The target is a polyketide cyclase from Nocardioidaceae, or possibly one domain of it.

Target sequence: MPAGRRAGRAAPGRRGLQPRRDPLTRLEITFPVPPDRAFAYLADPRNRPEWQSSLRAVADLSAATEGAPTAAGVTWTDVTVVPGVRPRMRTVQSEAPLLWVEEGRCGPARARLALAFSPCPGGTRVVAEFDVHALGLGWLVTVLSRPAIGADLRRAARVLAAAR

Starting minibinder: RRRWTRRQRRIARLFLRVYRLFRRRLRRFAGGDDDDDVEQAAAIFRLVFRNFFNHYLRDDDDDDLEAFLRLL

Predicted starting complex, target first:
Amino acid sequence: MPAGRRAGRAAPGRRGLQPRRDPLTRLEITFPVPPDRAFAYLADPRNRPEWQSSLRAVADLSAATEGAPTAAGVTWTDVTVVPGVRPRMRTVQSEAPLLWVEEGRCGPARARLALAFSPCPGGTRVVAEFDVHALGLGWLVTVLSRPAIGADLRRAARVLAAAR
Amino acid sequence: RRRWTRRQRRIARLFLRVYRLFRRRLRRFAGGDDDDDVEQAAAIFRLVFRNFFNHYLRDDDDDDLEAFLRLL
């Protein structure tokens, strides 16, 4: 906890307030497996074509065989079903089994997806927060992406359920 | 050949309006000389719409649809 952020109370110092994210940029899905299993599956770029329906493949995966494929710093290319759309991706945070964050770029677009994992009675609660910046229209792309992200995560949950 | 519901047709019409505005804005941003960026942005938008529309054609989630409609 940052103590002293209100030293002297010269200013209301409200930077630690979590902005109430628009519900349109946040999703919650229950996975029927423990957090370490959900994390290991979702954070591994090699699994992405199995659960993300827009991907044909993952290419150019950095040399992750020495480290975990889920590690921060791992990079890859998403090969999508639309020719010419090949986002370059990076794992920017990886705190197994609690938090995984990716960032991607594709032309003028930049994207971020954060997955937070916590145990719950049905297995694991996975909270996704996502954001896209694209020439001032990122908010539109973000909102339009919500159903696809939800469908993909539900597919991942089904895959893990069947493997259980 | 799919038979779209009235709701799906309304969403498709809204998409076309948004897509035309998006394309017009891309042309203004690029100034006509940065065609690779404009082409890439259009391809990204097409992917996003494809995924969005396939979700509603194959698997209807009322919360996601309601959230999208609130942008009207």

Every structure here is a model, and whether a mutation strengthens, weakens or preserves binding is decided by computation, not measurement.

The first mutant changes the binder's phenylalanine 29 to tyrosine, histidine 55 to asparagine and tyrosine 56 to valine, and is predicted to gain affinity. The starting design cannot be placed reliably on the target, but this one can. Tyr29, in helix 1, rests against the target's Leu135. In helix 2, Asn55 meets the target's Pro147 and Ala148, and Val56 also meets Pro147. Smaller side chains may let helix 2 approach this helical patch, though no single mutation can be credited. The mutant becomes the template.

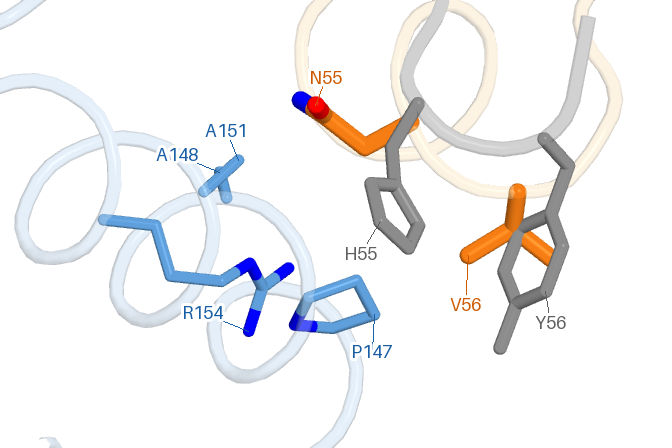
Histidine 55 to asparagine and tyrosine 56 to valine near target Pro147 and Ala148, with old side chains gray, new ones orange and target residues blue. The close-ups each come from a single predicted structure, whose polar contacts are dashed; the text follows the consensus of the predictions, so the two can differ.

Changing leucine 21 to phenylalanine, arginine 25 to phenylalanine and arginine 46 to aspartate places the binder below the template in computed binding. Leu21 had no lasting contact, Arg25 grazed the target's Leu135 to Leu137 loop, and Arg46 grazed its Val82. The mutant has no dependable placement, which such light contacts do not explain. The template stays.

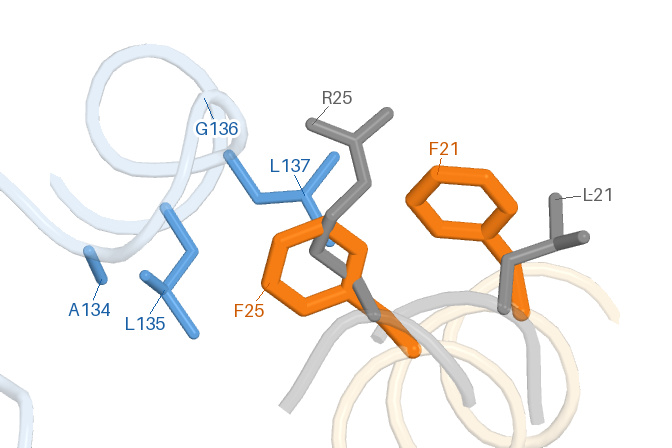
Arginine 25 to phenylalanine and leucine 21 to phenylalanine, overlaid on the earlier pose, beside target Leu135, Gly136 and Leu137.

With leucine 47 to isoleucine, valine 48 to alanine and asparagine 51 to histidine, there is reason to expect much weaker binding. All three sit on the contact face of helix 2, where Leu47 lay against the target's Thr80 and Val82, Val48 against its Leu144 and Asn51 against its Ala148. The model now finds no convincing arrangement. Altered branching, lost hydrophobic bulk or an added ring could each spoil the fit, and none is kept.

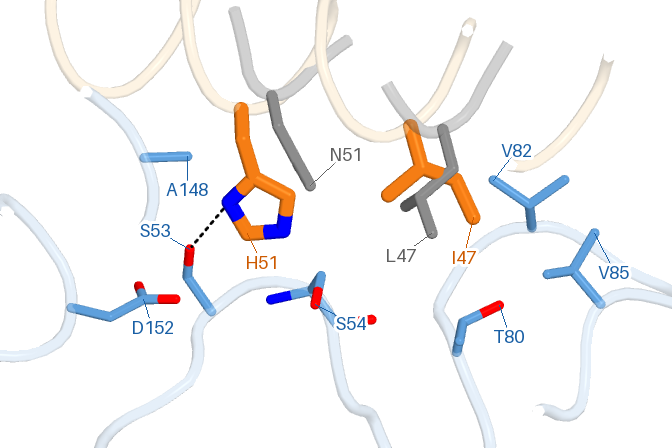
Leucine 47 to isoleucine and asparagine 51 to histidine, with target Thr80, Val82 and Ala148.

The isoleucine 44 to tryptophan mutant is predicted to gain affinity. From helix 2, Ile44 reached only the target's Val85 and Cys106. Trp44 keeps both and extends to Ala109, Val132, Ala134 and Val141, suggesting that the broad indole fills a hydrophobic pocket left partly empty by isoleucine.

The binder's Leu21 and Phe22 also settle against target Leu137 and Leu135, respectively. Its Gln40 trades a hydrogen bond to the backbone of target Gly84 for simple contact, while Val48 and Asn51 lose their contacts with the target's Leu144 and Ala148. Trp44 joins the template.

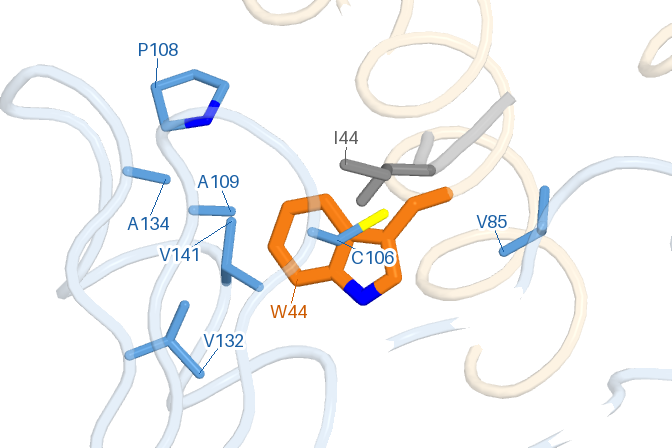
Isoleucine 44 to tryptophan among target Val85, Cys106, Ala109, Val132, Ala134 and Val141.

Computed binding puts alanine 30 to tyrosine with glutamine 40 to glutamate above the template. Ala30, in helix 1, had no stable partner, whereas Tyr30 reaches the target's Pro108, and aromatic rings generally sit well against proline. In helix 2, Glu40 retains glutamine's hydrogen bond to the backbone of target Arg86 and its contact with Cys106, but loosens from Gly84 and Val85. The new ring is a plausible source of the gain, although a carboxylate may also be a better hydrogen bond acceptor. Both are carried forward.

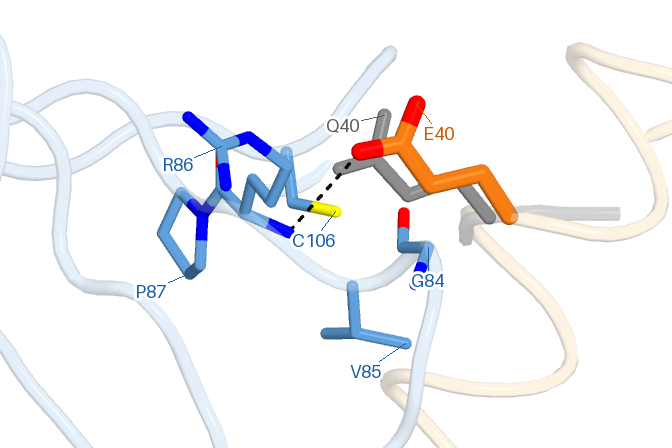
Glutamine 40 to glutamate beside target Gly84, Val85, Arg86 and Cys106.

Arginine 1 to glycine, valine 18 to alanine and asparagine 54 to arginine are together expected to make binding neither stronger nor weaker. Binder positions 1 and 54 stay clear of the target. In helix 1, Val18 touched the target's Leu137 and Leu140, and Ala18 keeps only Leu137. The binder's Leu14 picks up Leu140 and its Phe45 picks up Leu137, while Tyr29 leaves target Leu135. These exchanges may roughly cancel, and the template is unchanged.

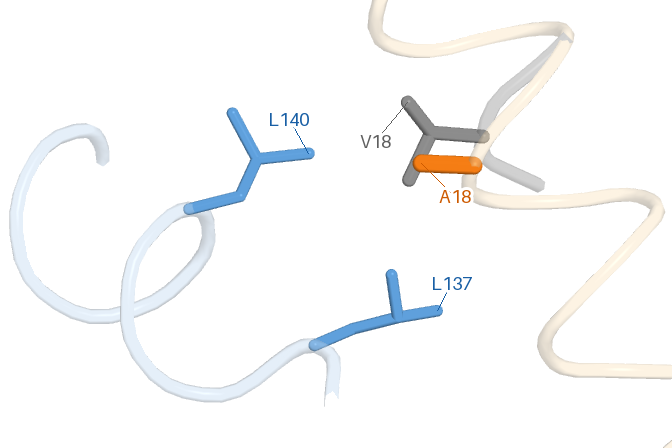
Valine 18 to alanine beside target Leu137 and Leu140.

The mutant with arginine 25 to threonine and tyrosine 30 to lysine is predicted to lose a great deal of affinity. Arg25 lay along the target's Leu135 and hydrogen bonded to its backbone, but the short Thr25 only brushes it. Lys30 likewise hardly reaches target Pro108. Binder residues Phe22, Tyr29 and Trp44 lose target Leu135, Pro108 and Ala134, respectively, though Ala41 gains Pro108. Helix 1 appears to loosen from both target loops, and the pair is dropped.

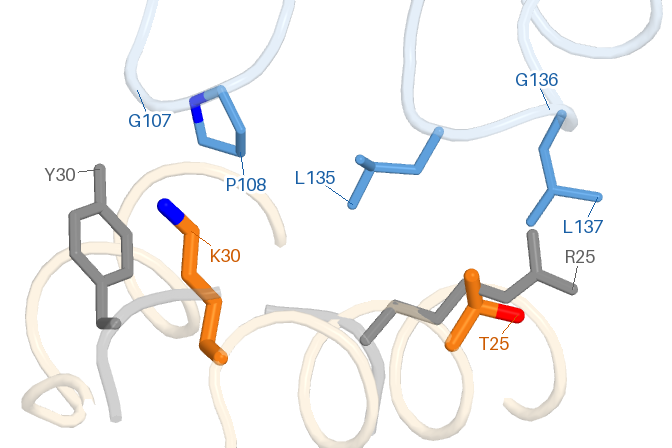
Arginine 25 to threonine and tyrosine 30 to lysine, with target Pro108 and Leu135.

Aspartate 33 to glycine with asparagine 54 to arginine comes out level with the template in predicted binding. Position 33 is in the binder's connecting loop and position 54 in helix 2. Neither engages the target before or after, which fits the outcome, and neither mutation is adopted.

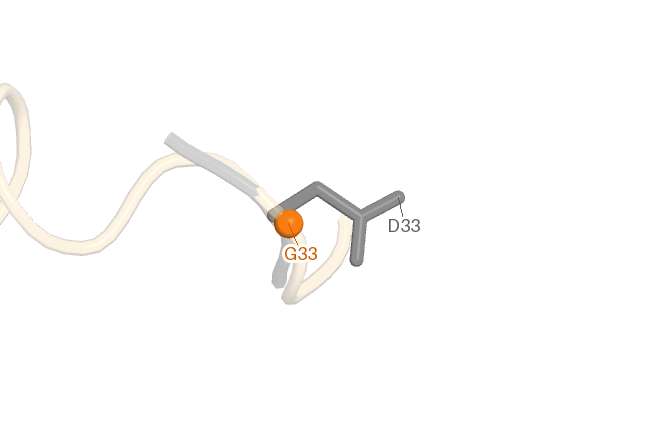
Aspartate 33 to glycine, with no target residue near enough to draw.

There is reason to expect that leucine 16 to arginine, asparagine 54 to arginine and leucine 57 to tyrosine together make binding stronger. None of these helical positions holds a contact with the target in either model, so the interface offers no explanation. Arg54 has already appeared in two neutral mutants, which hints at position 16 or 57 without isolating either. All three enter the template.

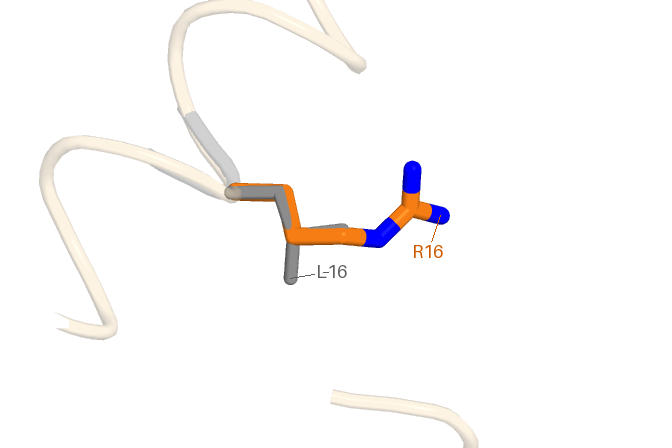
Leucine 16 to arginine, with no target residue close enough to show.

The mutant combining alanine 41 to leucine, alanine 43 to tryptophan and tryptophan 44 to phenylalanine is predicted to lose affinity sharply. The two alanines only skimmed the target. Leu41 now presses on the target's Pro108, Ala134 and Leu135, and Trp43 covers its Val82 and Val85 and hydrogen bonds to the Pro83 backbone. Phe44, however, gives up target Val85, Val132 and Ala134.

The binder shifts, forming some new contacts, including a hydrogen bond from Tyr30 to the backbone of target Leu135, but its Val18 leaves target Leu137 and Leu140, and its Phe22 leaves Ala134. Added bulk around the pocket seems a poor exchange for filling it, and the template stands.

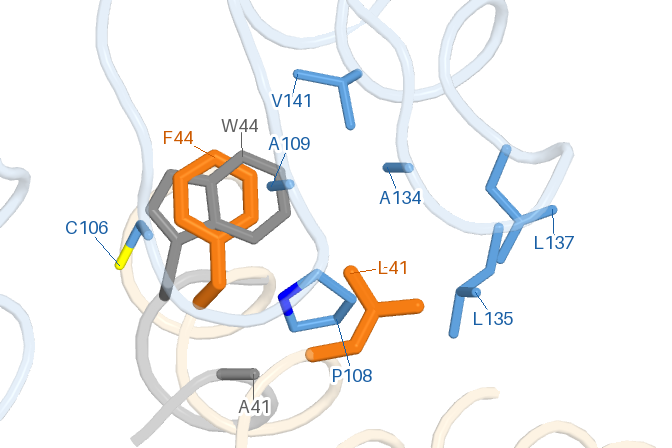
Tryptophan 44 to phenylalanine and alanine 41 to leucine, with target Cys106, Pro108, Ala109, Ala134, Leu135 and Val141.

Leucine 47 to methionine is computed to bind about as well as the template. Met47 covers the target's Thr80 and Val82 just as leucine did, although the binder's Asn55 slips off target Ala148. This patch apparently accepts either aliphatic shape. Leu47 is retained.

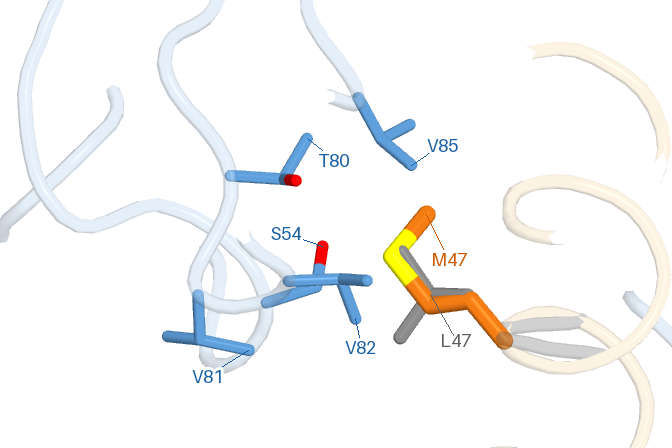
Leucine 47 to methionine beside target Thr80 and Val82.

Arginine 1 to glycine with aspartate 37 to glutamate is expected to leave binding essentially unchanged. The binder's first residue and position 37 in helix 2 both remain free of lasting target contacts, and the template stays as it is.

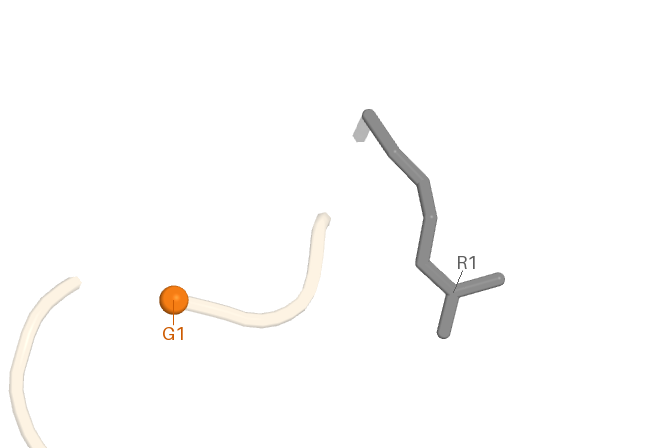
Arginine 1 to glycine, with the old binder overlaid on the new pose and no target residue within drawing range.

The phenylalanine 45 to tryptophan mutant suffers a large predicted loss of affinity. Phe45, in helix 2, sat against the target's Val141, and Trp45 adds Leu140. Yet the binder's Val18 loses target Leu137, which Arg25 now touches, and Glu40 loses both target Val85 and its hydrogen bond to the Arg86 backbone. The larger ring probably disturbs the seating of both helices, so a substitution to tryptophan pays at position 44 but not next door. Phe45 stays.

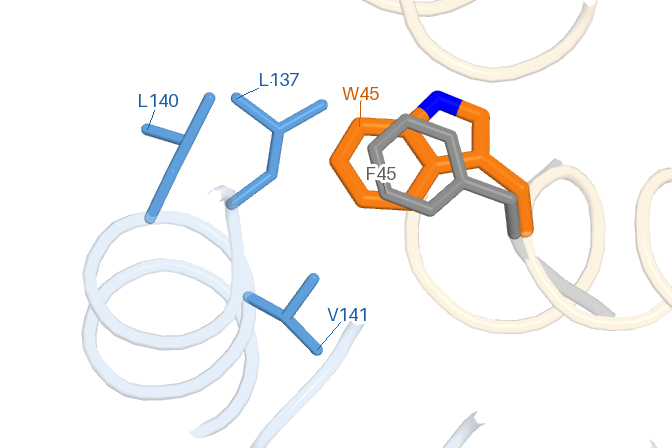
Phenylalanine 45 to tryptophan against target Leu137, Leu140 and Val141.

Predicted binding for glutamate 40 to aspartate, asparagine 51 to threonine and valine 56 to phenylalanine falls far below the template. Glu40 lay along the target's Gly84, Val85 and Cys106 and bonded to its Arg86 backbone. Asn51 grazed target Ser54 and Ala148, and Val56 touched Pro147. The mutant cannot be positioned with confidence. Aspartate may be too short for the hydrogen bond, and Phe56 restores an aromatic ring like that of the starting design, but the effects cannot be separated. None is adopted.

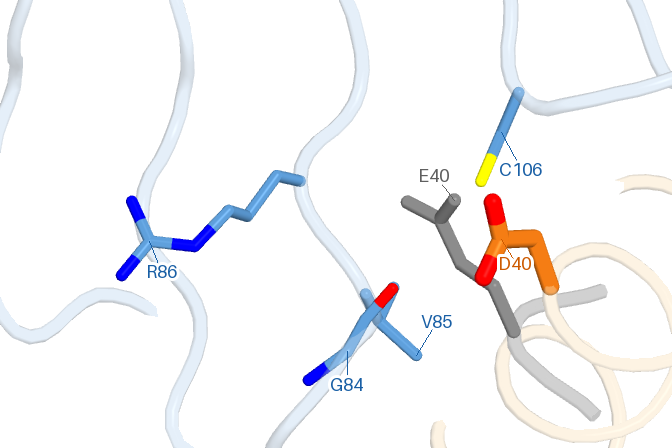
Glutamate 40 to aspartate beside target Gly84, Val85, Arg86 and Cys106.

Tryptophan 44 to lysine with asparagine 55 to serine is expected to make binding much weaker. Trp44 filled the hydrophobic pocket and Asn55 met the target's Pro147 and Ala148, and without them no reliable complex emerges. Lysine would put a charge among nonpolar side chains, making it the likelier cause, though Ser55 is not tested alone. The template is kept.

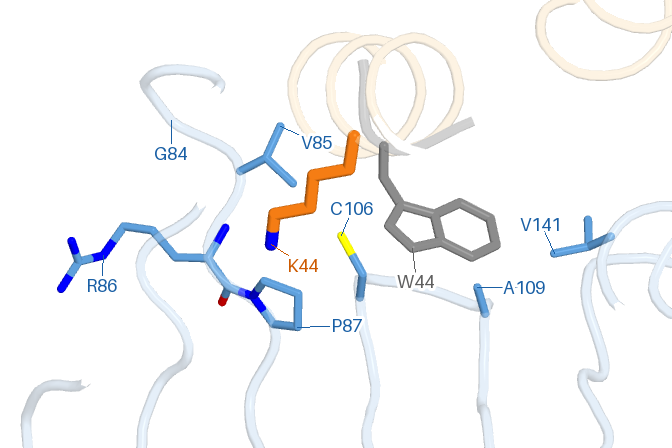
Tryptophan 44 to lysine, overlaid on the earlier pose, with target Val85, Cys106, Ala109 and Val141.

The mutant with glutamate 40 to glutamine, valine 48 to proline and arginine 54 to asparagine is predicted to lose substantial affinity. Its position on the target becomes uncertain. Gln40 and Asn54 both occur in earlier templates that dock well, so suspicion falls on Pro48. It replaces a valine that touched the target's Val141 and Leu144, and proline tends to break a helix. These mutations are discarded.

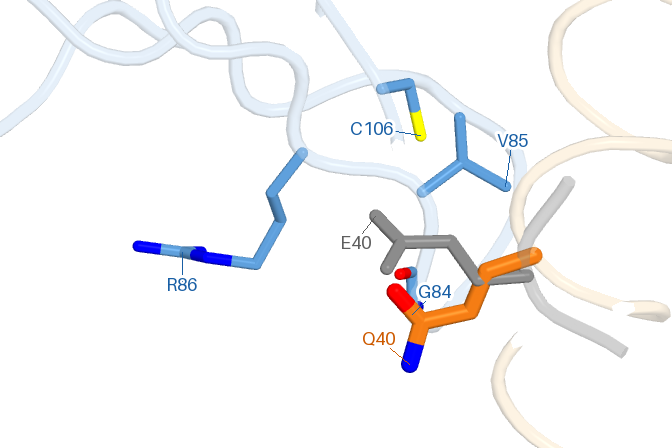
Glutamate 40 to glutamine near target Gly84, Val85, Arg86 and Cys106.

Valine 18 to alanine with aspartate 37 to glutamate is placed above the template in computed binding. Ala18 only skims the target's Leu137 and Leu140, and Glu37 stays off the target, but the binder's Phe45 gains Leu137, as in the earlier Ala18 mutant. The smaller side chain may make room for that ring. Each mutation was previously part of a neutral mutant, however, so the benefit seems to depend on context. Both join the template.

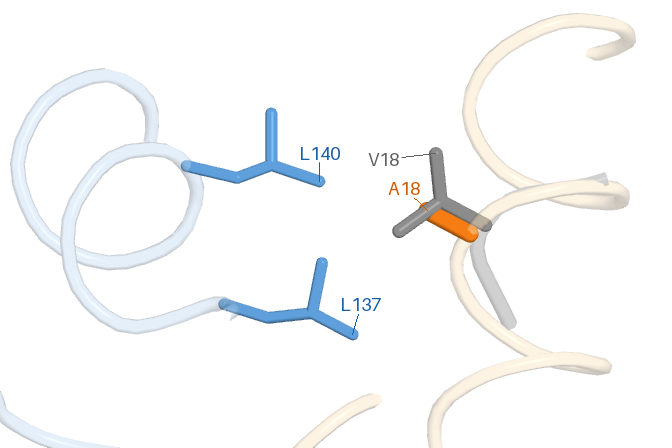
Valine 18 to alanine next to target Leu137 and Leu140.

There is reason to expect that phenylalanine 22 to valine, leucine 47 to tyrosine and phenylalanine 49 to tyrosine make binding far weaker. Phe22 spanned the target's Ala134, Leu135 and Leu137, Leu47 covered its Thr80 and Val82, and Phe49 brushed its Leu144. The model no longer settles on a placement. Valine probably covers too little of the loop, and either tyrosine could add unwelcome bulk or polarity. The template is unchanged.

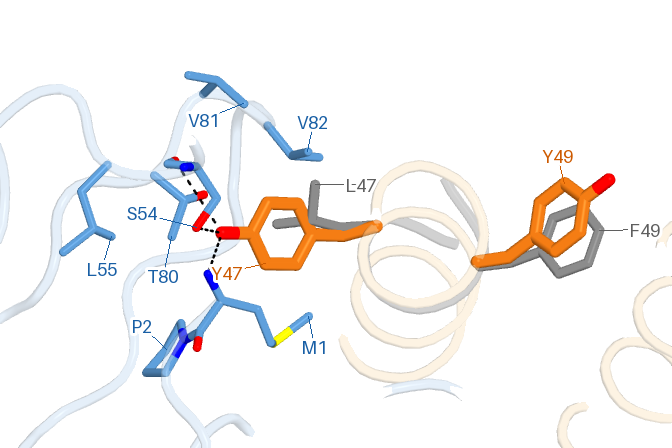
Leucine 47 to tyrosine and phenylalanine 49 to tyrosine, with target Thr80, Val81 and Val82.

The best design overall is the template completed by Ala18 and Glu37. It is predicted to bind far better than the starting design, with a confidently modelled interface.

Final sequence: RRRWTRRQRRIARLFRRAYRLFRRRLRRYYGGDDDDEVEEAAAWFRLVFRNFFRNVYRDDDDDDLEAFLRLL

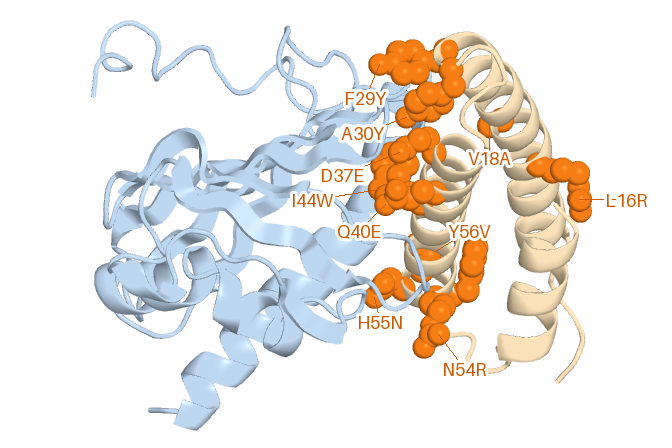
The final complex, with the target pale blue, the binder pale orange and side chains that differ from the start as orange spheres.

The predictions favor a mostly hydrophobic two-helix face centered on the binder's Trp44, in the pocket formed by the target's Val85, Cys106, Ala109, Val132, Ala134 and Val141. Along helix 2, they favor glutamate at 40 to reach the target's Arg86 backbone, phenylalanine at 45 for its Leu137 and Val141, leucine or methionine at 47 for its Thr80 and Val82, and valine at 48 for its Val141 and Leu144. The binder's Phe52 and compact Asn55 and Val56 cover target Pro147.

On helix 1, the favored design uses Leu21, Phe22, Leu26, Tyr29 and Tyr30 to cover the target loops bearing Pro108, Leu135 and Leu137. Arg25 supplies a hydrogen bond to the target's Leu135 backbone, Phe15 meets its Leu144, and position 18 can be small.

The clearest thing to avoid is tryptophan at binder position 45. On evidence from combined mutations, the predictions also disfavor a smaller or charged residue at 44, added bulk at 41 and 43, shorter side chains at 22, 25 and 40, loss of the ring at 30, a ring at 47 or 56, and alanine or proline at 48.